The target is a nucleotidyltransferase domain-containing protein from Candidatus Nanohaloarchaeota archaeon SVXNc, possibly a single domain of it.

Target sequence: MYIASDEEIQEFADKATELLDGRVQKIILYGSYARNEHTPGSDIDLLILVDEKNGYDRERVSELAGKWFEERNLLFSPTVLEVQDFNEKLKAGYSFHENVDDEGIEI

The site comprises a helical face (S62, E63, A65, G66, K67, F69, E70), strand residues (D45, F76, S77, T79) and loop residues (M1, Y30, G41, D43, N73, L75). A 67-residue minibinder meets it through its second and third helices.

Starting binder: MTHEEKVVRMIEEARRRGDRKTEEKARTLLAALRGSRNQERYRGFIKALAELIARLYGPEVARPFLQ

Co-folded model of the target and the binder:
């Protein structure tokens, strides 16, 4: 059973940044890994904040996550959101966005 | 079959064949499923595992897990 190292998480983040062609503003680790509550097999929750989404982003990051599961037994769960939308919902008090802001670790 | 039932059976297929690498992969996915409040989010990983099963053991073995 696998626990991802910081280096493996950064490697995935770097690949996702390349895949999204320079539109990535920041990537935030959240969930059990950010809380240090993760166990072997825990999801690795990443929020990928971009300037502007395009129609291929979700499919592309999902395919990357599938490749890393197949090759390395790691369960990356990337979510792509526009930075402006994230900030608006955070300001409006949505719980998901507040939780990410509170516990998230920029990587 | 439920998502969990599919993964349990894929563990059994790998175990029957002595395929420790595939068994470990399937067990990782099972642990994630059991810890989740939304098992639908793992549908893509279940499909990826079933496709691996098809490549390793044949498409007929994987068929129940791809539907």
């Amino acid at each position: 059973m696998y626990i991802a190292s910081d280096e493996e998480i950064q490697e995935f983040a770097d690949k996702a940044t390349e895949l999204l062609d320079g539109r990535v503003q920041k990537i935030i680790l959240y969930g059990s890994y950010a809380r240090n509550e993760h166990t072997p097999g825990s999801d690795i929750d990443l929020l990928i904040l971009v300037d502007e989404k395009n129609g291929y982003d979700r499919e592309r990051v999902s395919e990357l996550a599938g490749k890393w599961f197949e090759e390395r037994n790691l369960l990356f769960s990337p979510t792509v959101l526009e930075v402006q939308d994230f900030n608006e919902k955070l300001k409006a008090g949505y719980s998901f966005h507040e939780n990410v802001d509170d516990e998230g670790i920029e990587i | 079959m439920t998502h969990e039932e599919k993964v349990v059976r894929m563990i059994e297929e790998a175990r029957r064949r002595g395929d420790r690498k595939t068994e470990e992969k399937a067990r990782t996915l099972l642990a994630a499923l059991r810890g989740s409040r939304n098992q639908e989010r793992y549908r893509g990983f279940i499909k990826a595992l079933a496709e691996l099963i098809a490549r390793l053991y044949g498409p007929e073995v994987a068929r129940p897990f791809l539907q």

All structures and binding effects here are predictions from modelled interfaces, not measurements. Each mutant is made from, and compared with, the best design so far, called the baseline.

## A31K/F45W

A31K/F45W is predicted to weaken binding. In helix 2, binder A31 only grazes target M1, while F45 in helix 3 rests against target A65, G66, F69 and L75. The mutant has no reliable pose. Tryptophan may be too bulky for this patch, although its effect cannot be separated from that of K31.

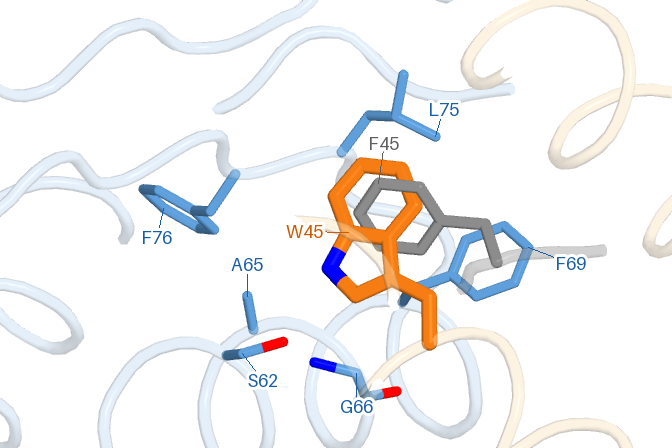
F45W beside target A65, G66, F69 and L75, with the old side chain gray, the new one orange and target residues blue. Here and below, any dashes link polar atoms that lie close in one sampled model; only those that persist from model to model count as bonds in the text.

## K25D

With K25D, predicted affinity decreases. Binder K25, in helix 2, lies against target F69 and E70 and hydrogen-bonds to their backbone and to N73. The aspartate mutant cannot be placed with confidence, plausibly because a short, acidic side chain offers little nonpolar surface and is repelled by E70.

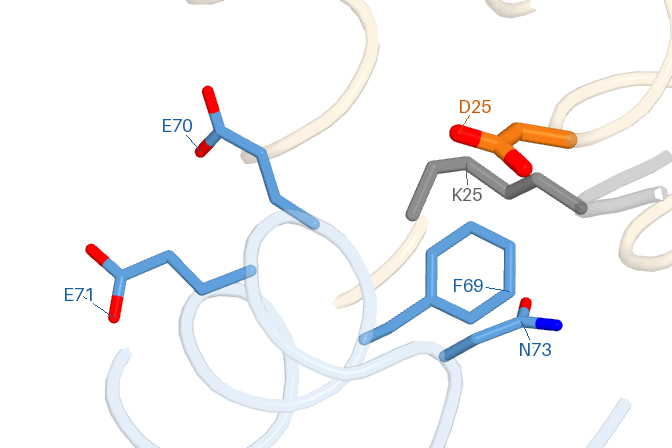
K25D with target F69, E70 and N73.

## K25T/A32L

Predicted binding is much weaker for K25T/A32L, and no dependable pose emerges. Threonine may be too short to cover target F69 and E70 as lysine does. Leucine could also crowd the spot where binder A32, in helix 2, brushes target G41, D43 and L75.

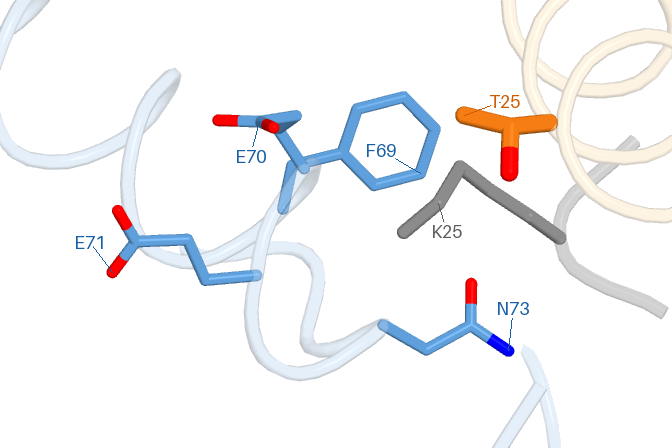
K25T with target F69, E70 and N73.

## F45D/R55K

F45D/R55K is predicted to impair binding severely. The pose becomes uncertain. Aspartate would bring a charge to the largely nonpolar patch that binder F45 covers, a likely cost. Lysine keeps the charge with which R55, in helix 3, pairs with target E70, but may not match its geometry.

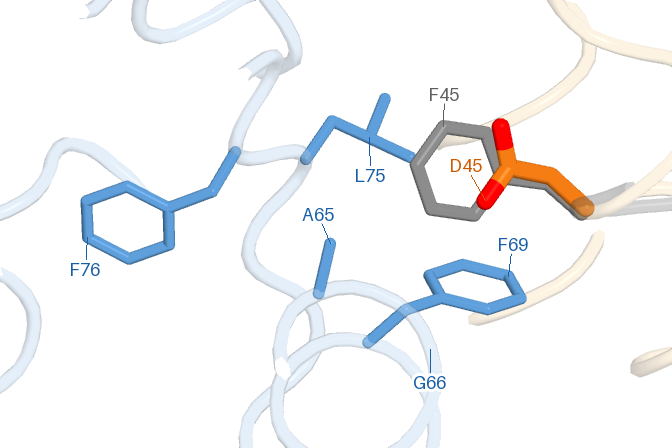
F45D, laid onto the earlier pose, with target A65, G66, F69 and L75.

## E24W/R41L

Predicted affinity decreases sharply with E24W/R41L, which has no well-defined pose. Binder E24, in helix 2, has no persistent contact to lose, but R41 in helix 3 forms salt bridges with target D43 and D45 and a hydrogen bond with S77. Leucine can make none of these, though the added tryptophan may share the blame.

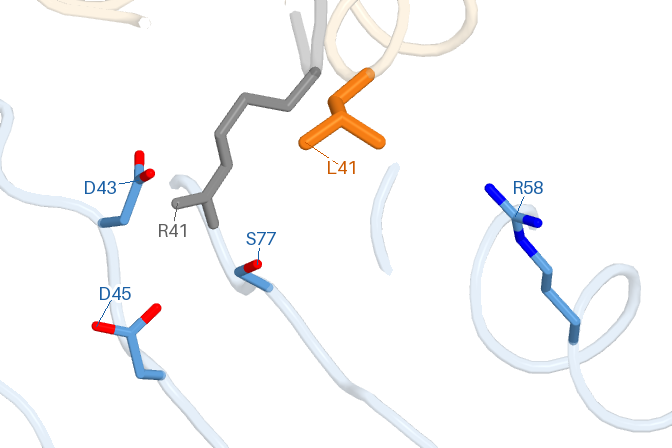
R41L with target D43, D45 and S77.

## A32N/L49K

A32N/L49K leaves predicted binding about the same, but the binder adopts a different pose. N32 makes no lasting contact. Position 49 in helix 3 trades a glancing contact with target F69 for salt bridges to D43 and D45 and packing against S77, suggesting that this acidic pair attracts positive charge. The starting design remains the baseline.

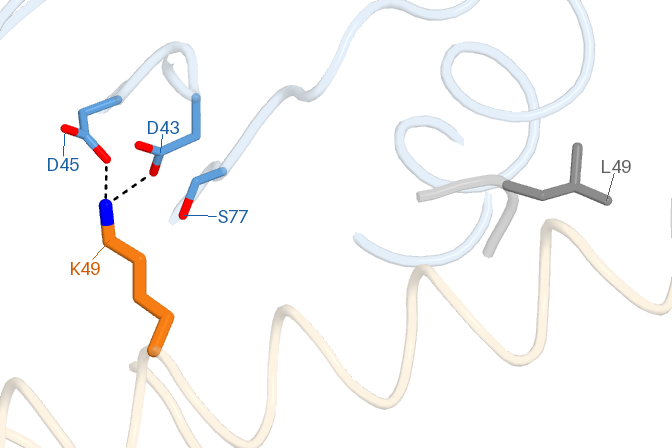
L49K with target D43, D45 and S77, the old binder laid onto the new pose.

## F45M

F45M is predicted to strengthen binding greatly. Methionine keeps the packing against target A65, F69 and L75, though not G66. Elsewhere, the backbone of binder G44 gains a hydrogen bond to target S62, while R41 loses its salt bridge to D43. A slimmer, flexible side chain may let helix 3 settle more favorably. This mutant becomes the baseline.

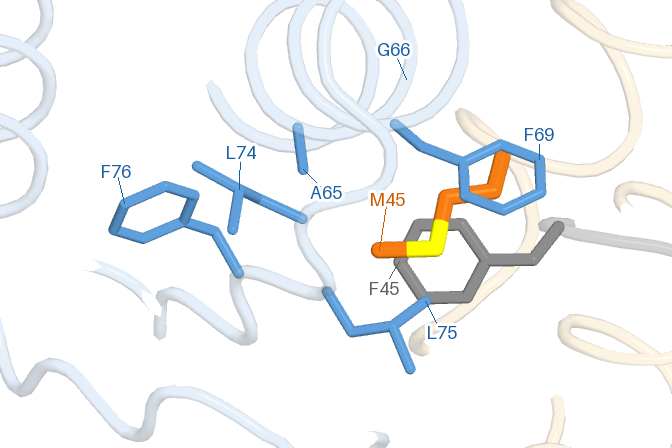
F45M with target A65, G66, F69 and L75.

## A31R/L52R

Predicted affinity increases with A31R/L52R. Binder L52, in helix 3, scarcely reaches target E70, whereas arginine lies against it and forms a salt bridge. Position 31 has no stable contact before or after, and binder K25 loses its packing on F69. The new charge pair is the likelier source of the gain, and both changes are carried forward.

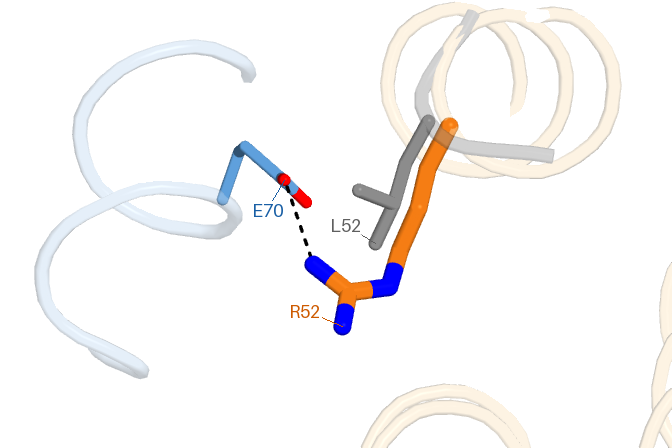
L52R with target E70.

## R55E

For R55E, predicted binding is far weaker. The salt bridge to target E70 disappears, and glutamate finds no other partner. Binder K25 regains its contact with F69, but this evidently cannot offset removing an attraction and putting a like charge near E70.

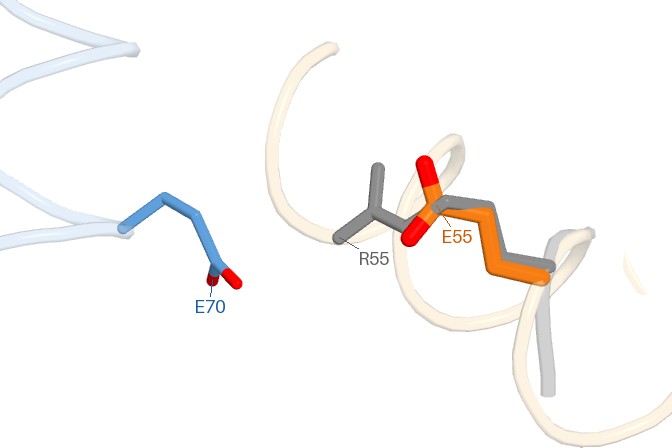
R55E with target E70.

## K25L/I53M

K25L/I53M is predicted to improve binding. Leucine gives up the lysine's hydrogen bonds and its salt bridge with target E70, and instead packs against F69, E70 and N73. Binder T28 gains packing on F69 and a hydrogen bond to N73, and R31 reaches target M1. Position 53, in helix 3, makes no consistent contact either way. Nonpolar coverage at 25 therefore seems the more probable benefit, and both changes enter the baseline.

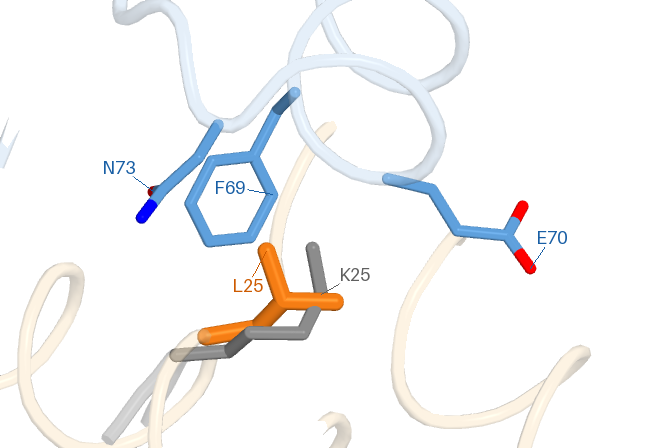
K25L with target F69, E70 and N73.

## R43N/M45H

With R43N/M45H, predicted binding is stronger. Position 43, in helix 3, only skims target S62 in both designs. In the baseline, binder M45 now packs on just F69 and L75; histidine also covers A65 and G66 and hydrogen-bonds to the backbone of target F76. Its compact ring may suit a nonpolar patch with a polar edge.

Nearby, binder E24 gains contact with target M1, T28 with G41, and R41 with the S77 backbone, while L25 leaves E70 and T28 leaves N73 and L75. Both changes are kept, without their contributions being separated.

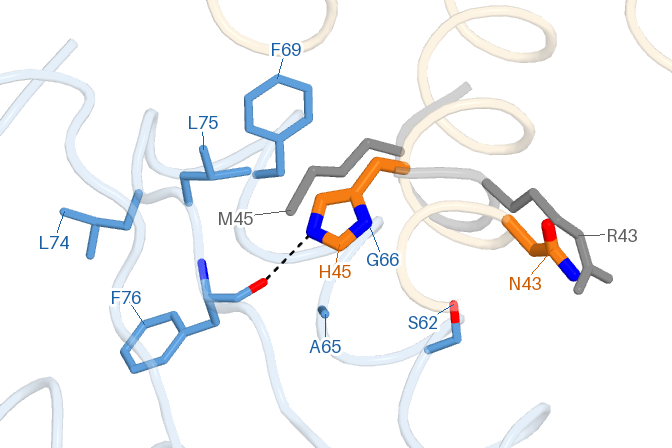
R43N/M45H with target S62, A65, G66, F69, L75 and F76.

## H45A

Predicted affinity decreases with H45A. Alanine touches only target F69, losing the packing on A65, G66 and L75 and the hydrogen bond to F76. Binder E24 gains a hydrogen bond to N73, which does not compensate. This single change supports a direct role for the histidine side chain.

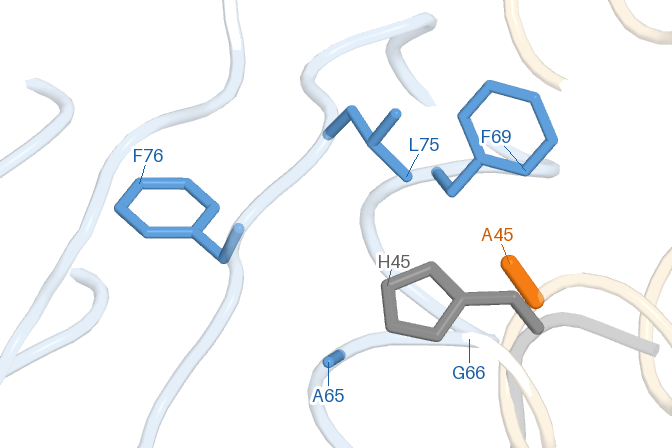
H45A with target A65, G66, F69, L75 and F76.

## R41P/H45A

R41P/H45A is predicted to weaken binding. A45 again reaches only target F69. Proline still rests on S77, but lacks the arginine's salt bridge to D45 and hydrogen bond to the S77 backbone. Binder L29, E40 and Y42 gain packing, while E24 and T28 lose some. Since H45A is unfavorable alone, the cost of proline is unclear.

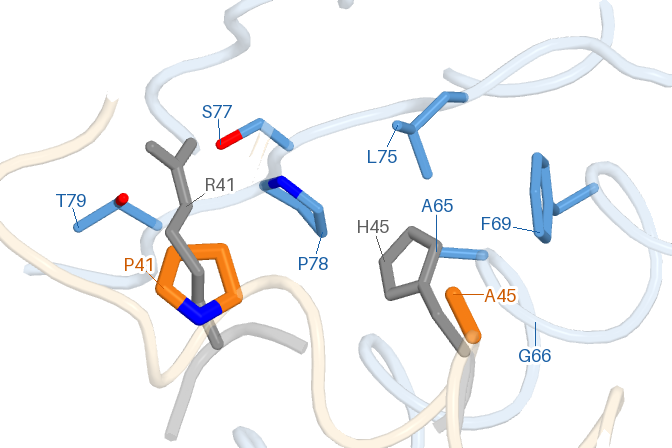
R41P/H45A with target A65, G66, F69, L75 and S77.

## L25H/Y42F

L25H/Y42F is predicted to impair binding. H25 keeps the leucine's packing on target M1 and F69 and adds hydrogen bonds to N73 and the F69 backbone. In helix 3, F42 lacks the hydroxyl that bonds to target D43 and lies against S77 instead, and binder E24 loses its packing on M1. The missing hydroxyl or the partial burial of a polar ring at 25 could account for the decline.

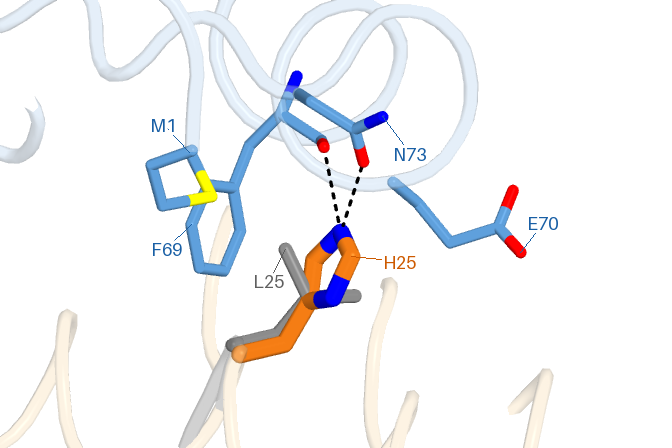
L25H with target M1, F69 and N73.

## K21A/L49M

Predicted affinity is essentially unchanged by K21A/L49M. Binder K21, in helix 2, loses only a marginal contact with target N73, and M49 packs on F69 as leucine does. Binder R31 gains a hydrogen bond to the target G41 backbone, while H45 loses contact with L75. The changes appear tolerated but are not carried forward.

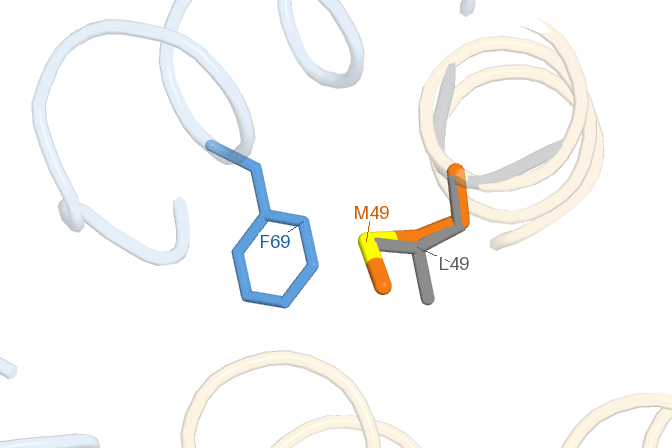
L49M with target F69.

## R41E/R55L

Predicted binding is much weaker with R41E/R55L, and no trustworthy pose is found. Glutamate would put a negative charge where binder R41 pairs with target D45, and leucine cannot replace the salt bridge from R55 to E70. Losing charge pairs at both ends of the helix 3 contact surface probably explains the drop.

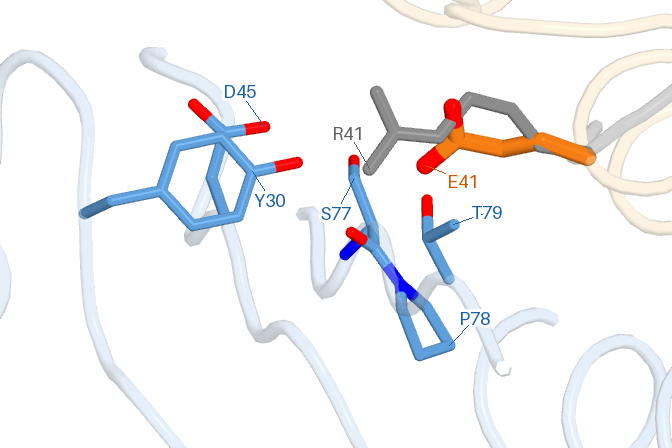
R41E, laid onto the earlier pose, with target D45 and S77.

## What the predictions favor

The best design is the baseline reached with R43N/M45H, which differs from the start by K25L/A31R/R43N/F45H/L52R/I53M. Its modelled interface is confident, and its predicted binding is far stronger than that of the starting binder.

Final binder: MTHEEKVVRMIEEARRRGDRKTEELARTLLRALRGSRNQERYNGHIKALAERMARLYGPEVARPFLQ

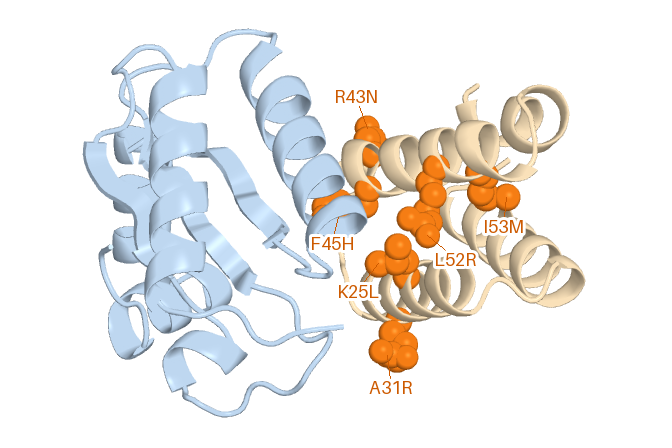
The final complex, with the target pale blue, the binder pale orange and side chains that differ from the start as orange spheres.

At the center, the predictions favor a medium-sized side chain at binder position 45, over target A65, G66, F69 and L75. Methionine suits it, as does histidine, which also bonds to the F76 backbone. Alanine is less favorable, and tryptophan and aspartate appear only in double mutants with weaker predicted binding. Around target F69, the favored design has leucines at 25, 29 and 49, with methionine apparently tolerated at 49. Small G44 and A48 sit close against target S62 and G66, and binder E24 and T28 cover target M1.

The acidic flanks favor positive partners: binder R41 for target D45, R52 and R55 for E70, and K47 for E63. The Y42 hydroxyl adds a hydrogen bond to target D43. The predictions argue most clearly against acidic residues at 25 or 55 and against truncating position 45. Every mutant that replaces R41 also fares worse, although always alongside another change.